# A helical minibinder for a Campylobacter CZB domain protein

A binder to a helical protein surface has to cover exposed nonpolar side chains while accommodating the charged groups scattered among them. The CZB domain-containing protein of Campylobacter sputorum poses this problem with a strip of aliphatic and aromatic residues bordered by lysines, arginine and carboxylates.

Target sequence: MEIMYKIFITLVKLDHVLFKVGGYGEILSENLNQLSDHLHCRLGKWACTNGKENFGDTKAFRKIETPHKMVHELINKSIKDFSNSENKSQIINNFKEAEKHTIELFNIFDEMLEEKNSKK

Starting sequence of the 90-residue binder: SEEEEEEYARRLDRIMDELLAEILEELFDIFEEEEDEEEAEENADLLAQMMVERFRTASERARAQRILERLAREGRLRGFLERYRRLANQ

Backbone model:
């Protein structure tokens, strides 16, 4: 397995934890700006280009879209819900759900790298 | 439950720090496998630059520094924290 793919995937994991940190920060600071959708983050851009080229033949690559989209949508929904004076319980539930999708996404990344190694 | 939700909110910042620390340790494991000193030095510079690019706001930089300080106390990152600080202040 090309070590640069492992580095990129691990950095994408970092990006999506920081995305949640950024969303929480928007709420605490009450700036309430929407963050990027899943197509315009580093993972989304990669998935349409080099990711598709290098991993498009894996089953795991095709599983990335849904949990990835859910993480972005749930965090952005939390920011919008806060600006509309939604109760704290719903915002926390959205973050807990985004955490579940994040873990699923990270497991899919590991599967993708393993699947690619098996095809070498 | 409402109690579980309030506990999660109080813990959210710690949960995110733990995940970030685990991911950084994974990156260090990947880069530390290089035996060539010149390549290892280049890898450390590259990783530090990647962190500067990703931890951009003051809050994010404080979080990165807090996590790196913890990892240094645990014996992982000898010299890396100073390297990160130097690049972050450019």
């Amino acid at each position: 397995m090309e070590i640069m793919y492992k580095i990129f995937i691990t950095l994408v994991k970092l990006d999506h934890v920081l995305f949640k940190v950024g969303g929480y920060g928007e709420i605490l600071s009450e700036n309430l700006n929407q963050l990027s959708d899943h197509l315009h983050c580093r993972l989304g851009k990669w998935a349409c280009t080099n990711g598709k080229e290098n991993f498009g033949d894996t089953k795991a690559f095709r599983k990335i879209e849904t949990p990835h989209k859910m993480v972005h949508e749930l965090i952005n929904k939390s920011i919008k819900d806060f600006s509309n004076s939604e109760n704290k319980s719903q915002i926390i539930n959205n973050f807990k759900e985004a955490e579940k999708h994040t873990i699923e996404l990270f497991n899919i990344f590991d599967e993708m790298l393993e699947e690619k190694n098996s095809k070498k | 439950s409402e109690e579980e939700e309030e506990e999660y909110a109080r813990r959210l910042d710690r949960i995110m720090d733990e995940l970030l620390a685990e991911i950084l340790e994974e990156l260090f494991d990947i880069f530390e496998e290089e035996e060539d000193e010149e390549e290892a030095e280049e890898n450390a510079d590259l990783l530090a630059q990647m962190m500067v690019e990703r931890f951009r706001t003051a809050s994010e930089r404080a979080r990165a520094q807090r996590i790196l300080e913890r990892l240094a106390r645990e014996g992982r990152l000898r010299g890396f924290l100073e390297r990160y600080r130097r690049l972050a202040n450019q």

Every structure here is computed, and every verdict on binding is a prediction from a modelled interface, not a measurement.

The binder's first helix lies along the strip, with Tyr8 against target Ile92, Phe95 and Lys96, Leu20 and Ile23 around target Leu14, and Glu26 paired with target Lys13. The second helix and the following loop add Met50, Arg54 and Phe55. Each mutant is made from, and compared with, the best design so far, called the baseline.

## 1. Isoleucine in place of Leu20

This change in the middle of the first helix gives a predicted gain in affinity. Leucine touches target Leu14, Val17 and Leu18, while isoleucine keeps Leu14 and Val17. Its branching may fit this aliphatic patch better, although the contacts alone do not explain the gain. Ile20 joins the baseline.

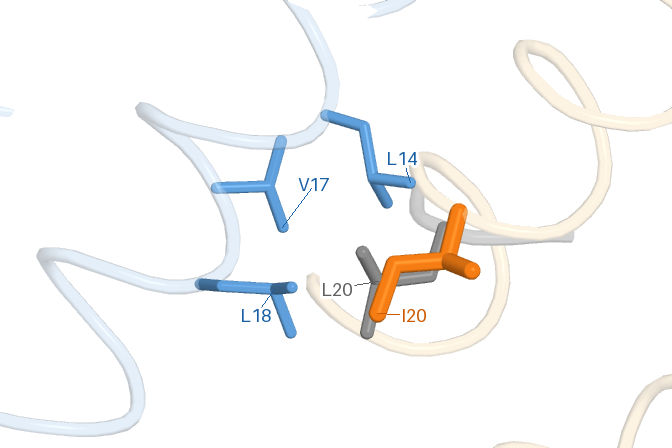
Isoleucine (orange) in place of binder Leu20 (gray), with target Leu14, Val17 and Leu18 (blue). Here and below, any dashes link polar atoms that lie close in one sampled model; the discussion ignores those that don't recur across predictions.

## 2. Phenylalanine in place of Tyr8

Without the hydroxyl of binder Tyr8, predicted binding is impaired. The ring stays on target Ile92 but leaves Phe95 and Lys96 for Tyr24, which suggests that the hydroxyl influences how it is seated. The baseline keeps tyrosine.

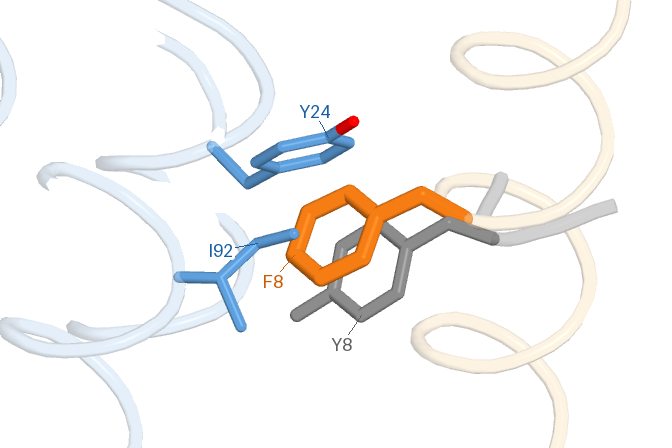
Phenylalanine in place of Tyr8 beside target Tyr24 and Ile92, with the old binder laid onto the new pose.

## 3. Valine in place of Tyr8, glycine in place of Ala9

These changes send predicted binding far below the baseline. Valine gives up tyrosine's hold on target Ile92, Phe95 and Lys96, glycine loses alanine's contact with target Tyr24, and binder Ile23 leaves target Thr10. Lost nonpolar coverage is a likely cause, and glycine may also loosen the helix. Neither change is kept.

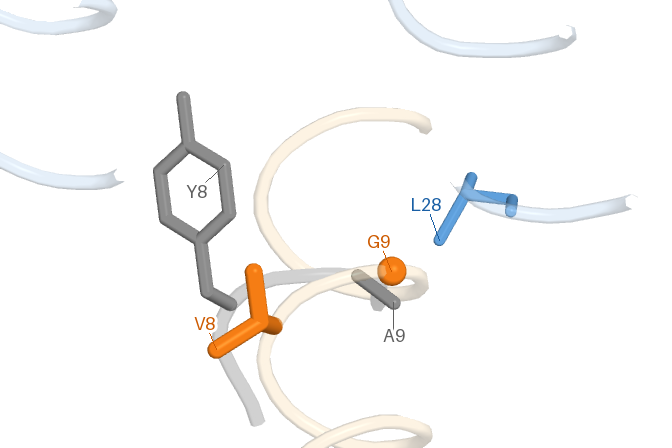
Valine and glycine in place of Tyr8 and Ala9 near target Leu28, with the old binder laid onto the new pose.

## 4. Leucine in place of Ile20, valine in place of Ile23

Computed affinity decreases in this mutant. Binder Leu20 reaches only target Val17, and Val23 exchanges target Thr10 for Val17. Farther away, binder Tyr8 slips off target Phe95 and Lys96. Because the pair undoes the earlier gain at position 20, valine cannot be singled out. Both isoleucines stay.

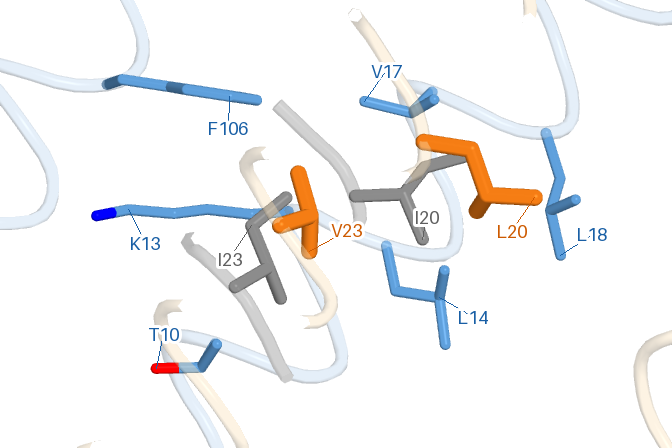
Leucine and valine in place of Ile20 and Ile23, with target Thr10, Lys13, Leu14 and Val17.

## 5. Alanine in place of Leu12, arginine in place of Glu26

Introduced together, these first-helix changes are expected to impair binding. Leucine rests against target Tyr24 and Phe95, whereas alanine only grazes target Glu99. Arginine retains contact with target Thr10 but cannot form glutamate's salt bridge to Lys13. Either loss could matter, and the baseline stands.

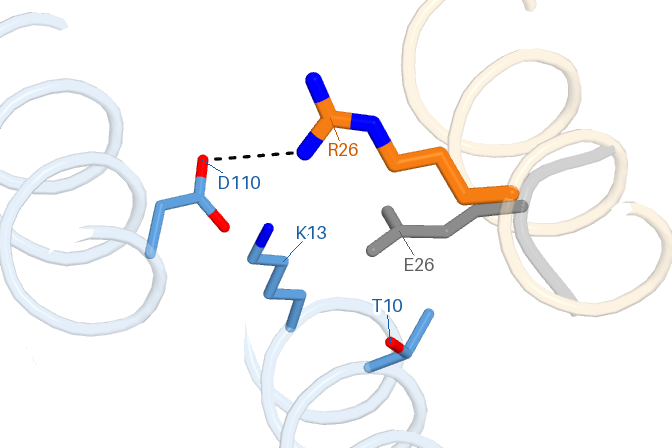
Arginine in place of Glu26, with target Thr10, Lys13 and Asp110.

## 6. Lysine in place of Glu26

Against the baseline, this mutant's predicted binding is far worse. Glutamate pairs with target Lys13, despite lying near target Asp110, while the lysine mutant cannot be placed reliably at all. Repulsion from Lys13 is a reasonable inference, though it does not explain why the preceding arginine mutant suffers less. Glu26 is retained.

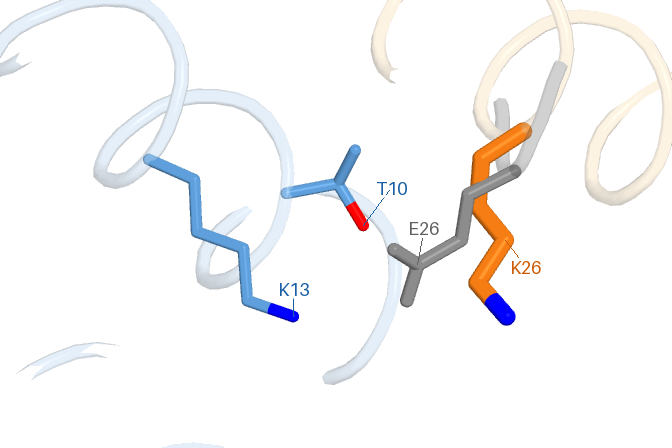
Lysine in place of Glu26, with target Thr10 and Lys13.

## 7. Proline in place of Leu12, glutamate in place of Arg54

This pair gives a predicted loss in affinity. Proline, which tends to distort helices, keeps target Tyr24 but loses Phe95, and binder Tyr8 leaves target Phe95 and Lys96. On the second helix, glutamate trades a salt bridge with target Asp15 for one with target Arg42. Either charge at position 54 thus meets both a partner and a like charge, and its share of the loss is unclear. Both changes are dropped.

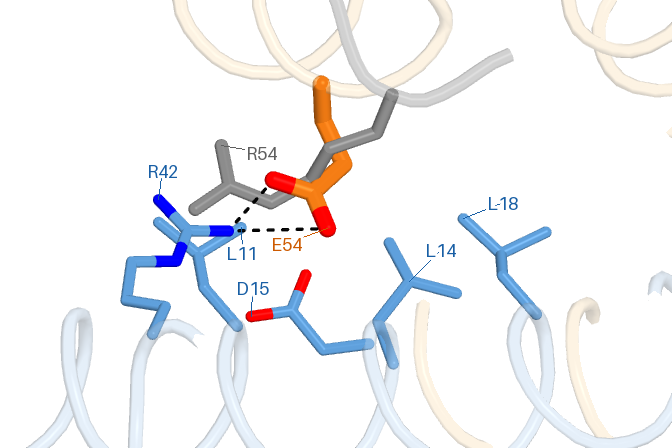
Glutamate in place of Arg54, with target Leu11, Leu14, Asp15 and Arg42.

## 8. Methionine in place of Leu19

With methionine at this first-helix position, predicted binding is improved. Both side chains lie against target Val17, so the visible differences arise elsewhere: binder Glu5 leaves target Lys88 and hydrogen-bonds to Ser89, and binder Met16 moves from target Val17 to Tyr24. The flexible side chain may let the helix settle differently. Met19 is carried forward.

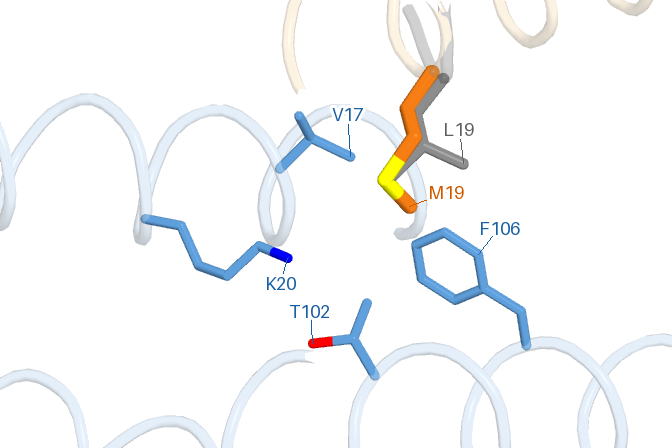
Methionine in place of Leu19, with target Val17, Lys20, Thr102 and Phe106.

## 9. Glutamine in place of Leu12, alanine in place of Phe55

These changes bring predicted binding sharply down, leaving no dependable model of the complex. In the baseline, Leu12 covers target Tyr24 and Phe95, and the loop residue Phe55 covers target Leu14 and Leu18. An amide and a methyl group probably cover these hydrophobic patches poorly, but their effects cannot be separated. The baseline is unchanged.

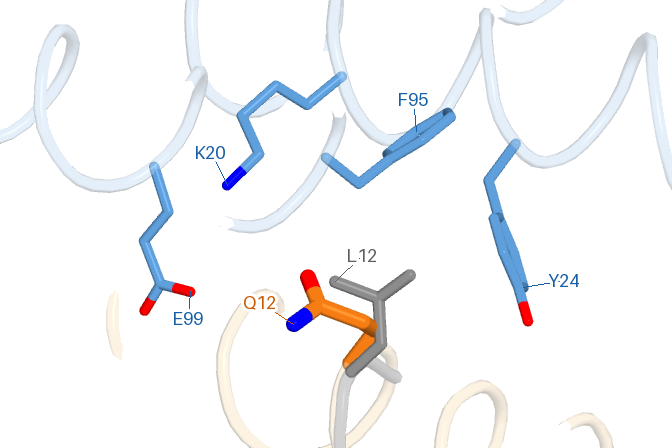
Glutamine in place of Leu12, with target Lys20, Tyr24, Phe95 and Glu99.

## 10. Glutamine in place of Met19, leucine in place of Phe31

Modelled affinity increases relative to the baseline. Glutamine preserves contact with target Val17, and its amide, both donor and acceptor, hydrogen-bonds to target Lys20 and Glu99. Leucine only brushes target Ile7, on which phenylalanine rests.

Elsewhere, binder Glu33 gains a salt bridge to target Lys6, binder Leu47 meets target Leu11, and binder Ala9 makes a backbone hydrogen bond with target Tyr24. Hydrogen bonds from binder Tyr8 to target Glu99 and from binder Glu26 to target Thr10 disappear. Glutamine's polar bonds are a plausible source of the gain, but neither change is tested alone. Both enter the baseline.

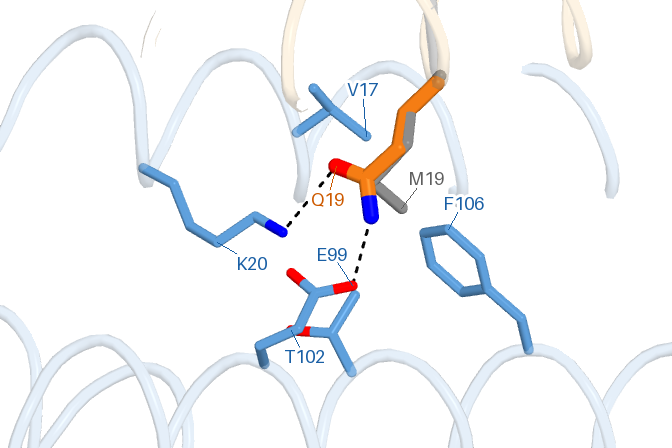
Glutamine in place of Met19, with target Val17, Lys20 and Glu99.

## 11. Leucine in place of Met16

This first-helix change has essentially no effect on predicted binding. Leucine keeps target Lys20 and Val21 but loses Tyr24, which also loses its backbone hydrogen bond with binder Ala9. Those interactions appear dispensable in this setting. Met16 remains in the baseline.

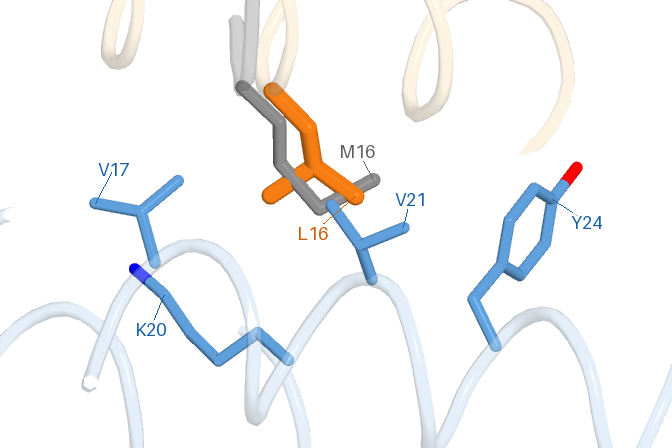
Leucine in place of Met16, with target Val17, Lys20, Val21 and Tyr24.

## 12. Phenylalanine in place of Tyr8

Compared with the baseline that now carries Gln19, this mutant is predicted to bind worse. The ring keeps target Ile92 and Lys96 and even adds Phe95. However, binder Glu5 abandons target Ser89 and Ile92 for a salt bridge with Lys88, and binder Ala9 loses its hydrogen bond with target Tyr24. The cost may lie in this rearrangement around the ring. Tyrosine stays.

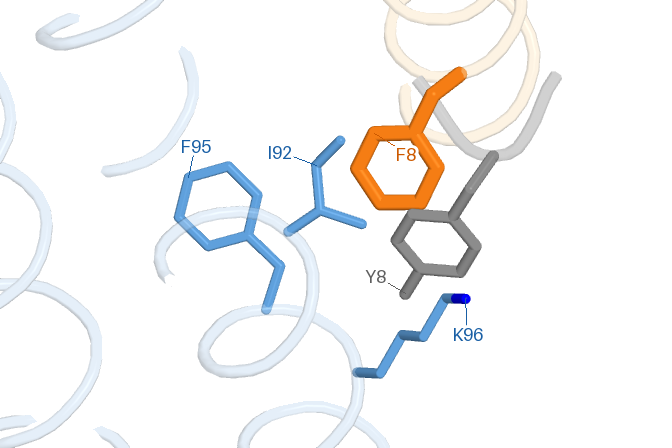
Phenylalanine in place of Tyr8, with target Ile92, Phe95 and Lys96.

## 13. Tryptophan in place of both Leu12 and Ile23

The double change gives a large predicted loss in affinity, and no credible bound arrangement emerges. In the baseline, Leu12 fits against target Tyr24 and Phe95, and Ile23 against target Thr10, Lys13 and Leu14. An indole ring at either position may be too bulky for the helices to approach closely. Neither is adopted.

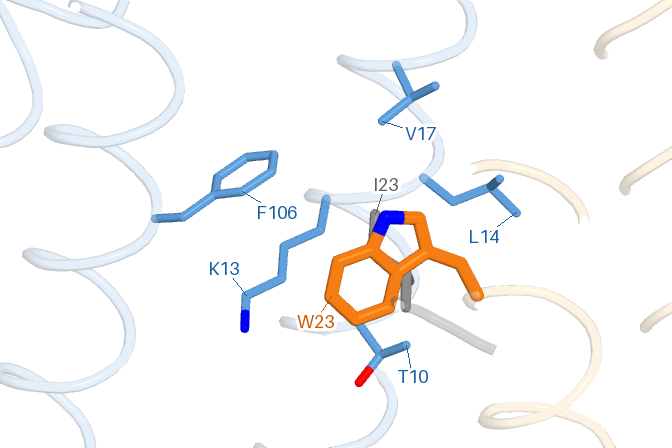
Tryptophan in place of Ile23, with target Thr10, Lys13, Leu14 and Val17.

## 14. Isoleucine in place of Leu87

Predicted binding is preserved under this change. Position 87 lies on the binder's fourth helix, where neither isomer makes lasting contact with the target, consistent with the neutral result. The baseline keeps leucine.

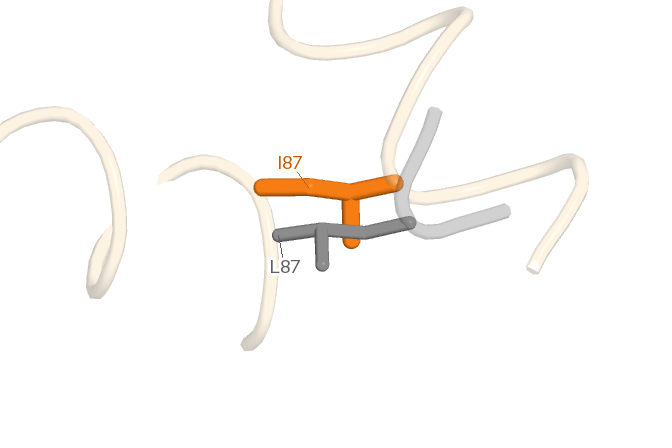
Isoleucine in place of Leu87, with no target residue near enough to draw.

## 15. Leucine in place of Glu26

With leucine here, computed binding is down from the baseline. The salt bridge to target Lys13 disappears, contact with target Thr10 becomes marginal, and binder Leu47 leaves target Leu11. Since a neutral replacement loses ground as well as a positive one, the carboxylate itself probably contributes. Glu26 stays.

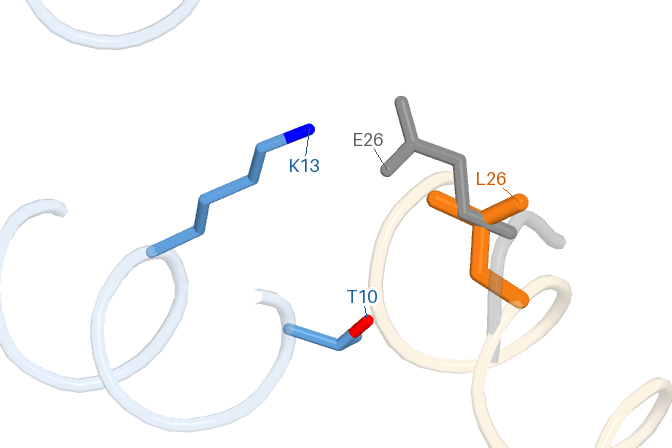
Leucine in place of Glu26, with target Thr10 and Lys13.

## 16. Glycine in place of Met16, glutamate in place of Met50

Following these changes, predicted affinity increases. Met16 lies against target Lys20, Val21 and Tyr24, whereas glycine only skims Val17 and Val21. On the second helix, glutamate touches target Leu11 as methionine does.

Binder Tyr8 gains target Tyr24 and Phe95, while binder Glu5 leaves target Ser89 and Ile92 and takes over from Ala9 the backbone hydrogen bond with Tyr24. Removing bulk may let the first helix reseat against the aromatic residues, but Glu50 could also be responsible. Both changes join the baseline.

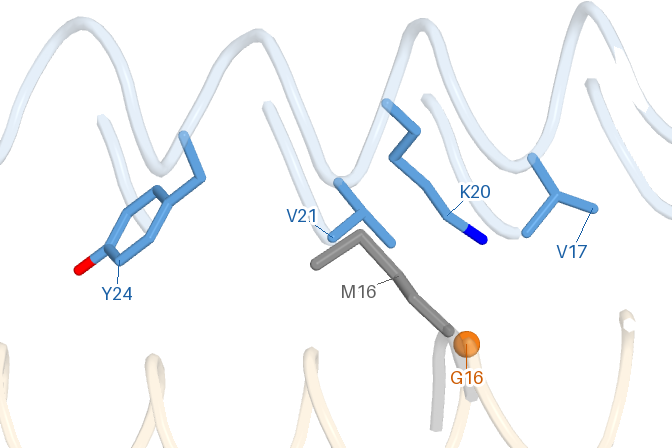
Glycine in place of Met16, with target Val17, Lys20, Val21 and Tyr24.

## 17. Phenylalanine in place of Tyr8

Against the baseline containing Gly16 and Glu50, this mutant's modelled binding is worse. Phenylalanine holds target Ile92 and Phe95 but loses Tyr24 and Lys96, and binder Glu5 and Ala9 also lose their interactions with Tyr24. New contacts, including binder Leu12 with target Phe95, apparently do not compensate. The hydroxyl again seems to influence how this end of the helix sits, and tyrosine is kept.

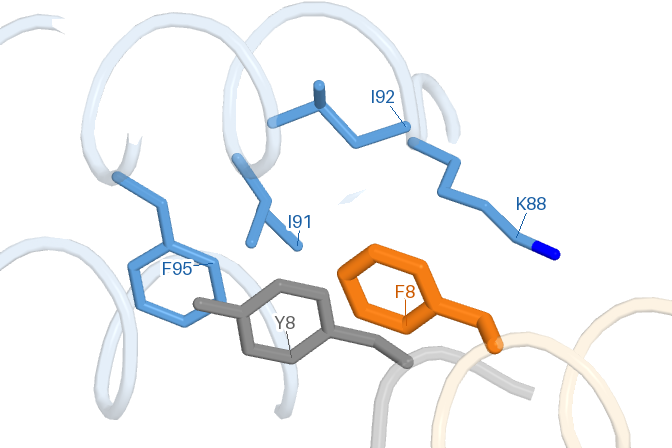
Phenylalanine in place of Tyr8 near target Lys88, Ile92 and Phe95, with the old binder laid onto the new pose.

## The resulting design

The best design is mutant 16, which carries Gly16, Gln19, Ile20, Leu31 and Glu50. It is predicted to bind far better than the starting design, and its interface is modelled with confidence.

Final sequence: SEEEEEEYARRLDRIGDEQIAEILEELFDILEEEEDEEEAEENADLLAQEMVERFRTASERARAQRILERLAREGRLRGFLERYRRLANQ

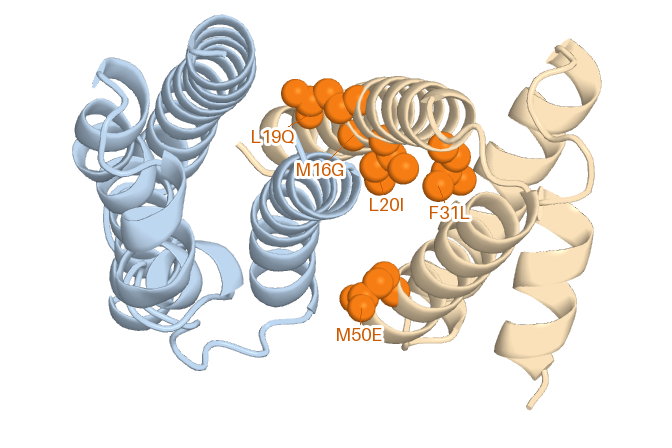
The whole final complex, with the target pale blue, the binder pale orange and side chains that differ from the start as orange spheres.

## What this target asks of a binder

The predictions favor a long helix presenting medium-sized aliphatic side chains: Leu12 against target Val21 and Tyr24, Ile20 and Ile23 around target Leu14, and the untested Leu27 and Ile30 beside target Ile7. Binder Phe55 and Arg54 flank this row, meeting target Leu18 and Asp15 respectively.

The clearest predicted preferences are tyrosine at binder position 8, which outperforms phenylalanine in every background tried, and glutamate at 26, opposite target Lys13. An amide at 19 that reaches target Lys20, leucine at 31, glycine at 16 and glutamate at 50 are favored only as members of paired changes.

The models argue against removing or reversing the charge at binder position 26. With less certainty about the individual causes, they also disfavor shrinking positions 8 and 9 together, putting a small, polar or helix-breaking residue at 12, removing the ring at 55, and crowding 12 and 23 with tryptophan.